The target is the Shiga toxin A subunit from Rouxiella aceris, or possibly one domain of it. Its binding site consists largely of acidic loops, with hydrophobic side chains among and beside them.

Target sequence: MKIMMILFLTGISFNSLAVKNSPCAVVGSADIDLMHAMRYDWGTNDDQDIIKSKTKITLIDNQPVSKLLAEQMAKKAIENLDYDDFEGMKNAFMEYNPRNLIVRYSFVNKEGKENILIGSSIVNDEECSVTFNGYITVKREF

The starting binder is a nanobody: DVQLQESGGGLVQAGGSLRLSCAASGSISRFLLVGWWRQAPGKEREFVARISSRRGTKLADSVKGRFTISIDSAENTLALQMNRLKPEDTAVYYCFAFRARAYWGQGTQVTVSS

This is the structural model for those sequences.
């Protein structure tokens, strides 16, 4: 419904008025990482047959990123980028309401077969995937 | 998501100059790091230059004194001025930005003929 934005009145709390409005938090990044996993971890090309319109997404958990987790992530990023500003990097991981998401994806291919994966990724209000933490294979039919 | 678009690549004779630009869909001033990397055929992508919002400018040793990196805040672009170009500078040049994750442009080809 395109007029949801018309109903985005201040102080009104309904699902179309999720003020955080983080479409990035659910779509785009974790599915890409999971499809890469099917291709490169599993050594297949079957991700090419996924029918995106049939993909089902269920948010399982949504936890704010703690200071300790942000410090852990900053330490790793400093090493990977050969960059020496730990405080700047830590602040980057703490800004924009960062969240660790646990999301269940159901992928269906052209033969009607289903893969179910649970992925873990960190997002914030400005970035749809900060870090992909990995996945669990729940069901694999292709 | 942030999109980065490079321009300004092309063919140039050794000793010549080129200026690369990178346009960003989001504000460049909000990134912790912005910069340029390059990849020659058959080689790994290598660092060229970056600007940190907190630490200033860094250039790879191979380009110091020849290349200059800058931000135009009014145009929201990152630039790489490349002077005294050598055939070894031939590569695809990628715009790079980092906040809490890395963003890459599609790349622009720079070819330096002898």
């Amino acid at each position: 419904m395109k007029i949801m934005m018309i109903l985005f009145l201040t102080g009104i709390s309904f699902n179309s008025l999720a003020v955080k409005n983080s479409p990035c938090a659910v779509v785009g990044s974790a599915d890409i990482d999971l499809m890469h996993a099917m291709r490169y971890d599993w050594g297949t090309n079957d991700d090419q047959d996924i029918i995106k319109s049939k993909t089902k997404i269920t948010l399982i958990d949504n936890q704010p990123v703690s200071k300790l987790l942000a410090e852990q992530m900053a330490k790793k990023a400093i090493e990977n980028l050969d960059y020496d500003d730990f405080e700047g990097m830590k602040n980057a991981f703490m800004e924009y309401n960062p969240r660790n998401l646990i999301v269940r994806y159901s992928f269906v291919n052209k033969e009607g077969k289903e893969n179910i994966l649970i992925g873990s990724s960190i997002v914030n209000d400005e970035e749809c995937s900060v870090t992909f933490n990995g996945y669990i294979t729940v069901k694999r039919e292709f | 998501d942030v999109q980065l678009q490079e321009s300004g690549g092309g063919l140039v004779q050794a000793g010549g100059s080129l200026r690369l630009s990178c346009a960003a869909s989001g504000s460049i001033s909000r990134f912790l790091l912005v910069g340029w990397w390059r990849q020659a055929p058959g080689k790994e992508r290598e660092f060229v230059a970056r600007i940190s919002s907190r630490r200033g400018t860094k250039l790879a040793d191979s380009v110091k004194g020849r290349f200059t990196i800058s931000i135009d805040s009014a145009e929201n672009t990152l630039a790489l001025q490349m002077n005294r170009l050598k055939p070894e500078d031939t590569a695809v040049y990628y715009c790079f930005a980092f906040r809490a994750r890395a963003y890459w442009g599609q790349g622009t080809q720079v070819t330096v003929s002898s």

Residues are numbered sequentially along each chain, not by an antibody scheme. At the outset, the binder's CDR2 loop faces the target loop bearing D82, Y83, D84 and D85, while CDR3 reaches target L81, F93, E127 and V130. CDR1 touches both regions. Every structure and every effect on binding described here is computed, and none is measured. Each variant is built from and compared with the working design, the best one so far.

The first variant carries R99Y, and its predicted effect is negative. In CDR3, arginine rests against target E127, whereas tyrosine lies on target A92 and hydrogen-bonds to E95. The cost may arise nearby, since binder R30 loses its salt bridge to target E126 and binder A100 leaves target V130.

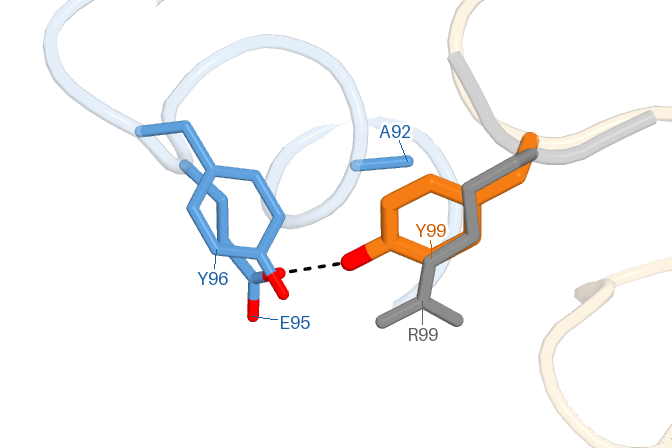
R99Y with target A92, E95 and Y96, the old binder laid onto the new pose; the old side chain is gray, the new one orange and target residues blue. Dashes in these pictures mark polar contacts in a single prediction; a bond that most other predictions lack is treated as absent in the text.

R55S, in CDR2, is predicted to be damaging. Arginine packs against target Y83 and D85 and forms salt bridges with D84 and D85, while serine only hydrogen-bonds to D84. Binder R54 and A100 also lose some packing, so the cause need not be local.

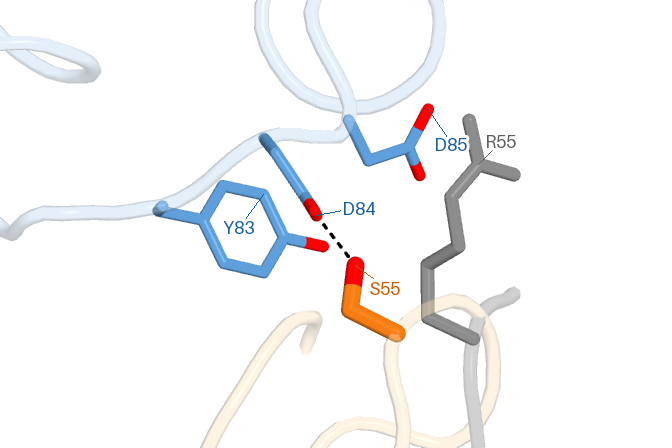
R55S beside target Y83, D84 and D85.

F98R+R99K+R101H, all in CDR3, is predicted to be advantageous and becomes the working design. Binder R98 keeps phenylalanine's contacts with target L81 and M89. Binder K99 trades packing on target E127 for a salt bridge to E95, and binder H101 retains its predecessor's contacts while adding a hydrogen bond to the backbone of target V130. Framework W37 and F47 also meet the target. The new polar pairings plausibly help, but no single replacement can be credited.

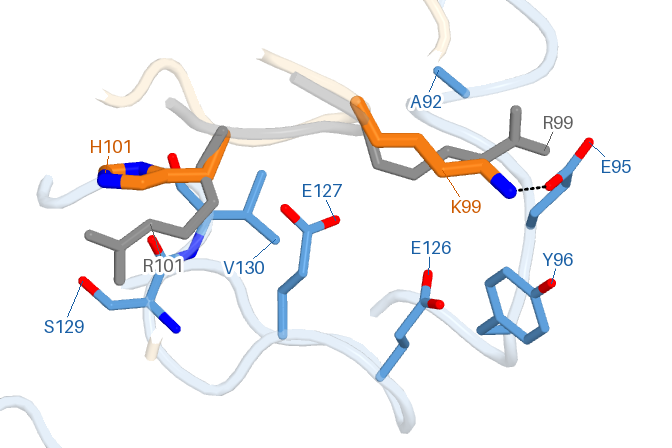
R101H and R99K among target A92, E95, Y96, E126, E127, S129 and V130.

For R55E, the predicted effect is negative. Glutamate hydrogen-bonds to the backbone of target D84 and D85, but gives up the salt bridges and brings its negative charge close to D84. Repulsion probably contributes, as may the lost hydrogen bond between binder S52 and target Y83.

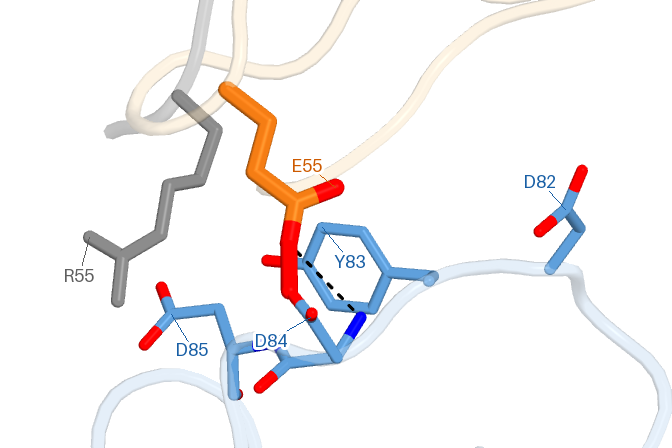
R55E beside target D82, Y83, D84 and D85.

L33I+S52T+K99R, spanning the three CDRs, is predicted to be severely damaging. Binder I33 adds target L81 to its Y83 contact, and binder R99 keeps the salt bridge to target E95. Binder T52 still touches target Y83 but no longer hydrogen-bonds to it. Even with some packing lost elsewhere, these modest changes do not readily explain so large a drop.

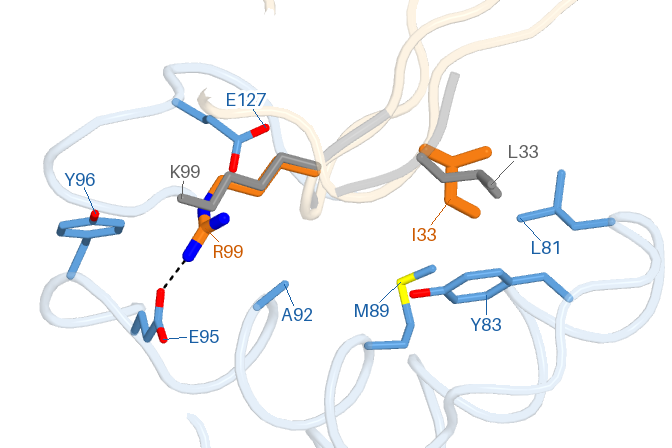
K99R and L33I with target L81, Y83, M89, A92, E95, Y96 and E127.

L32V, in CDR1, is predicted to be tolerated, with essentially no change, and is not kept. Valine reaches target Y83, G88 and M89 just as leucine does, suggesting that either aliphatic side chain can cover this patch.

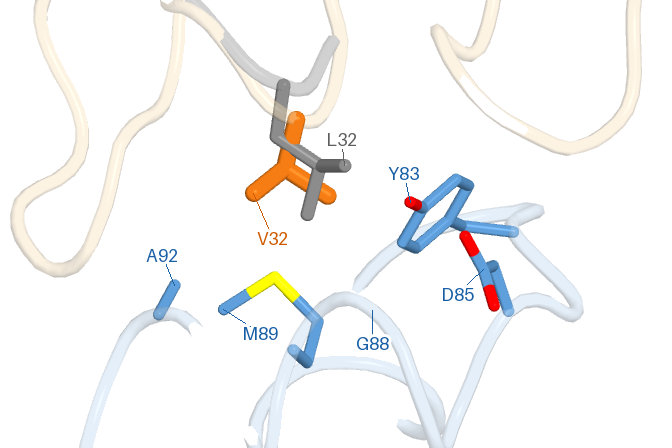
L32V with target Y83, D85, G88, M89 and A92.

R54I has a strongly negative predicted effect. This CDR2 arginine lies against target D85 and G88 and pairs with the charge of D85, which isoleucine cannot do. That is a plausible cause, although the variant yields no reliable pose to inspect.

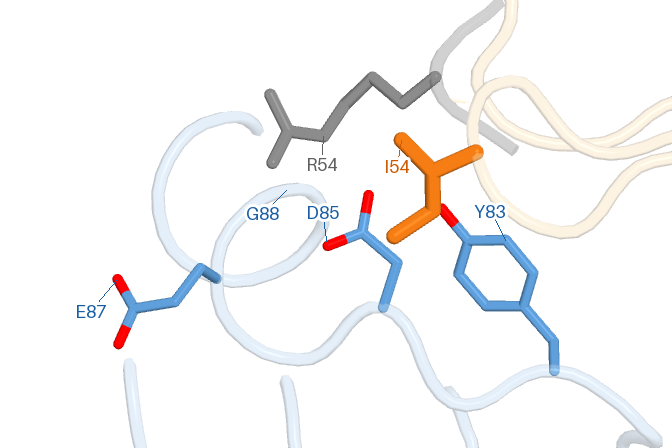
R54I near target Y83, D85, E87 and G88.

With R30F, in CDR1, the predicted effect is positive, and the replacement is carried forward. Arginine's salt bridge to target E126 gives way to a ring packed against Y96, E126 and E127. Broader contact with the tyrosine and the glutamates' carbon atoms may be worth more than a charge pair that competes with water.

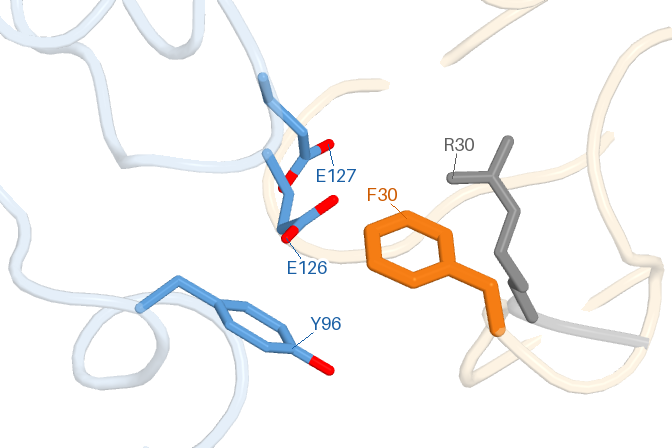
R30F with target Y96, E126 and E127.

S52I+K58R+K99Y is predicted to be highly damaging. The binder adopts a different pose: its position 52 moves from target Y83 to M89, and its position 58 switches salt bridges from target D82 to D85. Binder Y99, lacking lysine's link to target E95, lands on target A37 and F132. With the whole interface rearranged, blame cannot be apportioned.

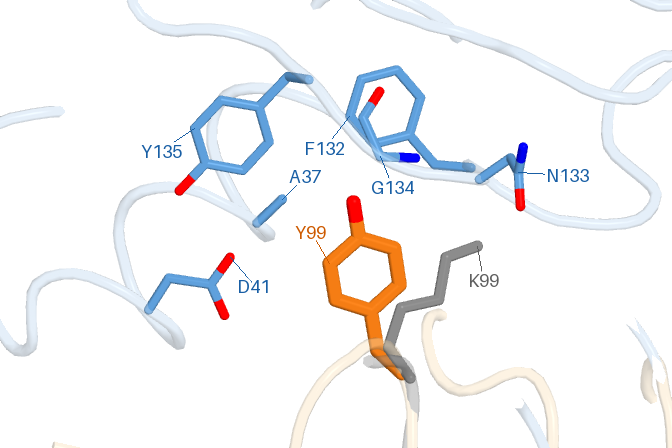
K99Y with target A37, D41, F132, N133, G134 and Y135, the old binder laid onto the new pose.

The predicted effect of R50H+K99N+Y103L is strongly negative. In the working design, binder R50 leans on target Y83, binder K99 pairs with target E95, and binder Y103 hydrogen-bonds to target E127. The variant cannot be placed with confidence, perhaps because separate attachment points are disturbed together.

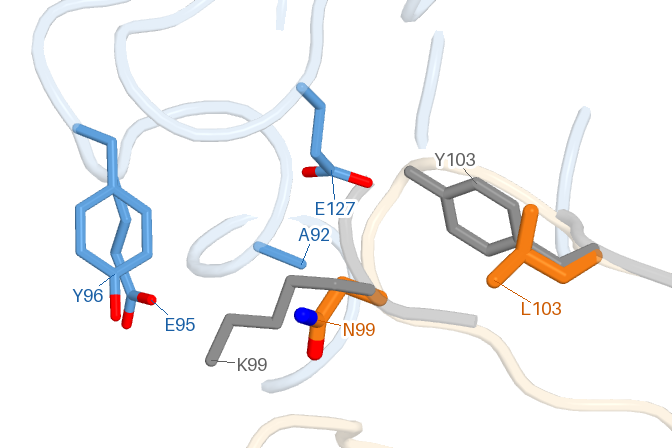
K99N and Y103L with target A92, E95, Y96 and E127, the variant laid onto the earlier pose.

H101L, in CDR3, is predicted to be damaging. Leucine preserves the backbone hydrogen bond to target E127 and the packing on V130, but loses histidine's hydrogen bonds to the backbone of S129 and V130. This stretch of target backbone seems to prefer a polar partner.

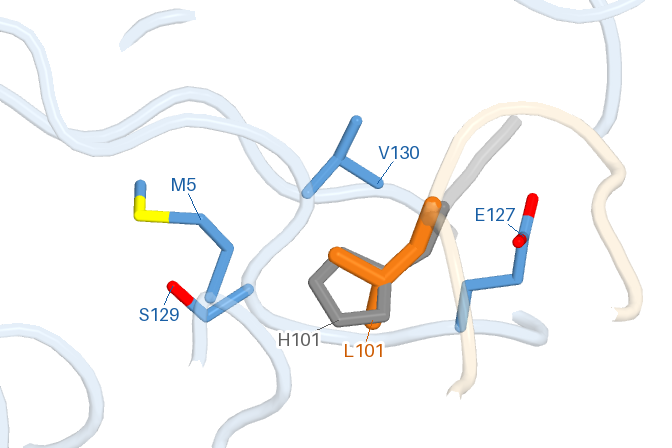
H101L with target M5, E127, S129 and V130, the old binder laid onto the new pose.

R55G is predicted to be advantageous and joins the working design. Glycine makes no lasting target contact, so the salt bridges to target D84 and D85 are evidently dispensable. Elsewhere, binder L32 swaps packing on target Y83 for a backbone hydrogen bond, and binder F47 and R50 engage target L81, though binder F30 leaves target Y96. Glycine's backbone freedom may let CDR2 settle in a way that serine and glutamate do not.

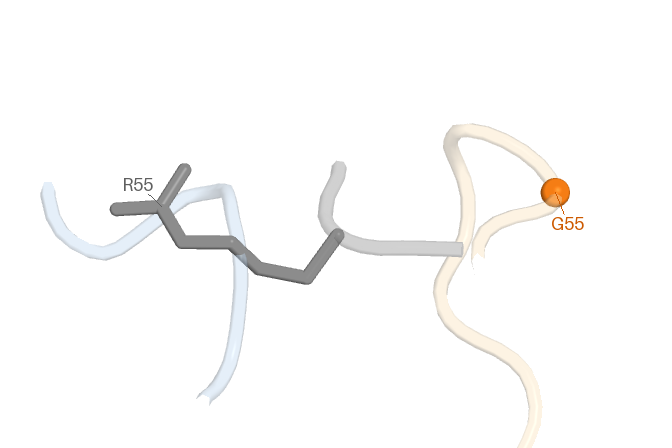
R55G, the old binder laid onto the new pose, with no target residue close enough to draw.

F30R restores the original CDR1 residue, and its predicted effect is strongly negative. Phenylalanine's packing on target E126 and E127 disappears, and arginine finds no stable partner, not even its former salt bridge. Comparisons in both directions thus favor the ring.

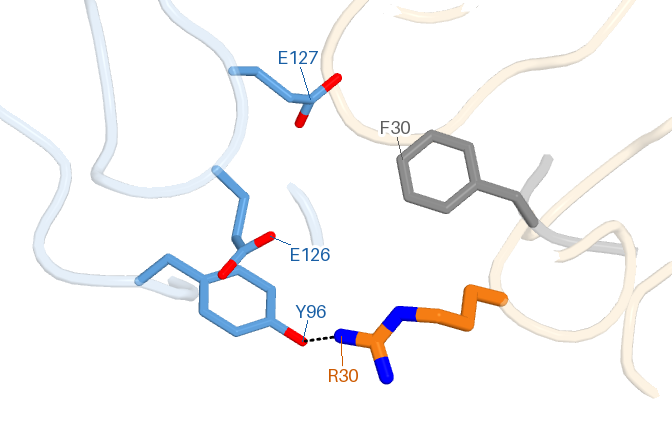
F30R with target Y96, E126 and E127.

K99R on its own is predicted to be damaging. Lysine now forms salt bridges with both target E95 and E126, whereas arginine keeps the one to E95 and rests on A92. Lysine's compact charged tip may fit better between the glutamates, although binder W37 and F47 also lose their hold on target L81.

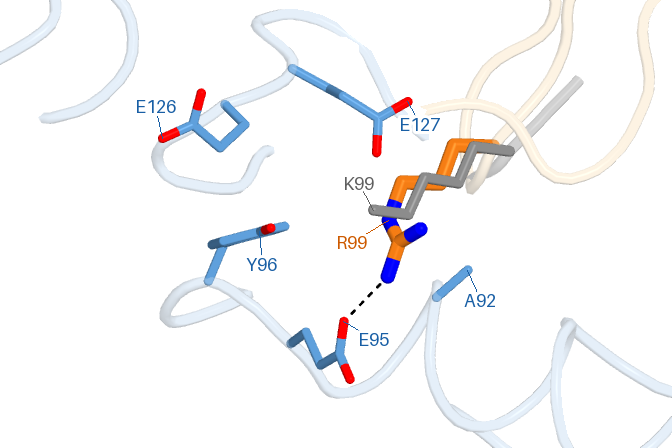
K99R with target A92, E95, Y96, E126 and E127.

For L32V+S52H+R98H, the predicted effect is sharply negative. Beforehand, binder L32 contacts target Y83 and M89, binder S52 meets target Y83 and D84, and binder R98 touches target A77. No trustworthy pose emerges afterward. Since L32V alone is tolerated in an earlier design, suspicion falls on the histidines, but neither is tested separately.

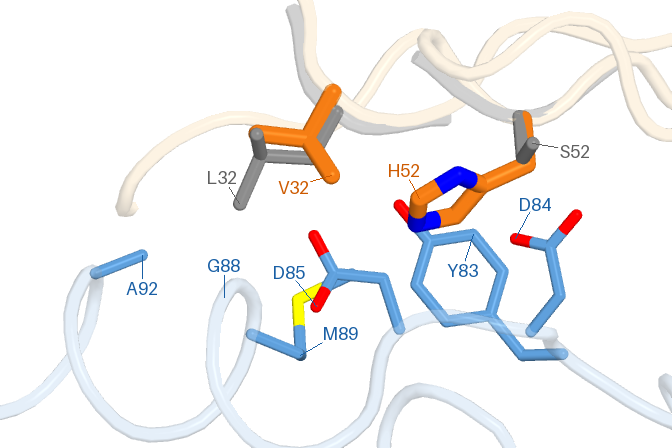
L32V and S52H with target Y83, D84, D85, G88, M89 and A92, the variant laid onto the earlier pose.

S53N+A100H+Y103N is predicted to be very damaging. Binder S53 only grazes target Y83 and D85, but binder A100 nestles against target F93 and V130, and binder Y103 hydrogen-bonds to target E127. Histidine may crowd alanine's niche and asparagine may lack tyrosine's reach, though the pose is too uncertain to tell.

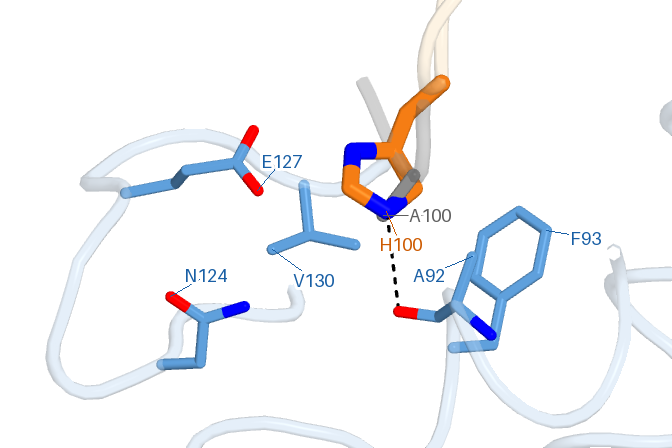
A100H with target A92, F93, N124, E127 and V130.

S52N+R54M+A100Y has a large negative predicted effect. Binder Y100 keeps alanine's packing partners and adds hydrogen bonds to target A92, E95 and N124. In CDR2, however, N52 merely brushes target D84, and M54 loses arginine's grip on target D84 and D85. Those losses may outweigh the gains, consistent with R54I, but the tyrosine could also be a liability.

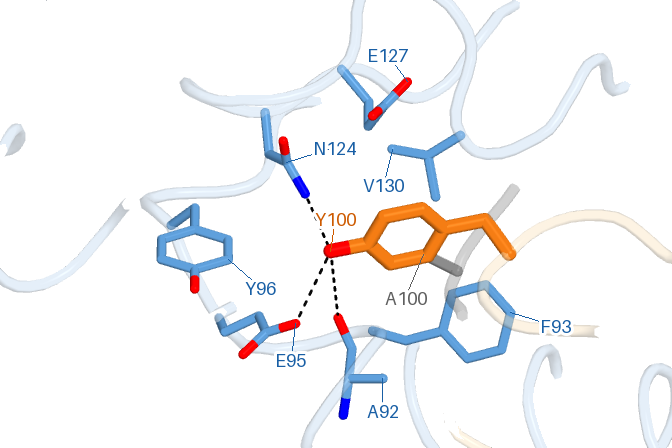
A100Y with target A92, F93, E95, Y96, N124, E127 and V130.

The best design overall carries R30F+R55G+F98R+R99K+R101H. It is predicted to be far better than the start, and its interface is modelled with confidence.

Final sequence: DVQLQESGGGLVQAGGSLRLSCAASGSISFFLLVGWWRQAPGKEREFVARISSRGGTKLADSVKGRFTISIDSAENTLALQMNRLKPEDTAVYYCFARKAHAYWGQGTQVTVSS

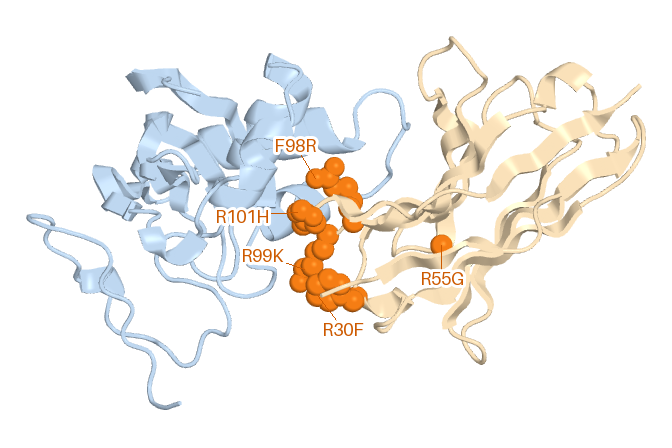
The final complex, with the target pale blue, the binder pale orange and side chains that differ from the start as orange spheres.

The predictions favor selectively placed positive charge on the binder: arginine at 54 for target D85, and lysine at 99 for target E95 and E126. They prefer phenylalanine to arginine at binder position 30, and glycine to arginine, serine or glutamate at 55. At binder position 101, they favor a side chain such as histidine that hydrogen-bonds to the target backbone.

Hydrophobic binder residues L32, L33, W37 and F47 cover target L81, Y83 and M89 in the modelled complex. The predictions also lean toward keeping the binder's small S52 and A100 and its hydrogen-bonding Y103, though that evidence comes only from combined replacements. They disfavor an acidic side chain beside target D84, aliphatic replacements at binder positions 54 and 101, and tyrosine or arginine at binder position 99.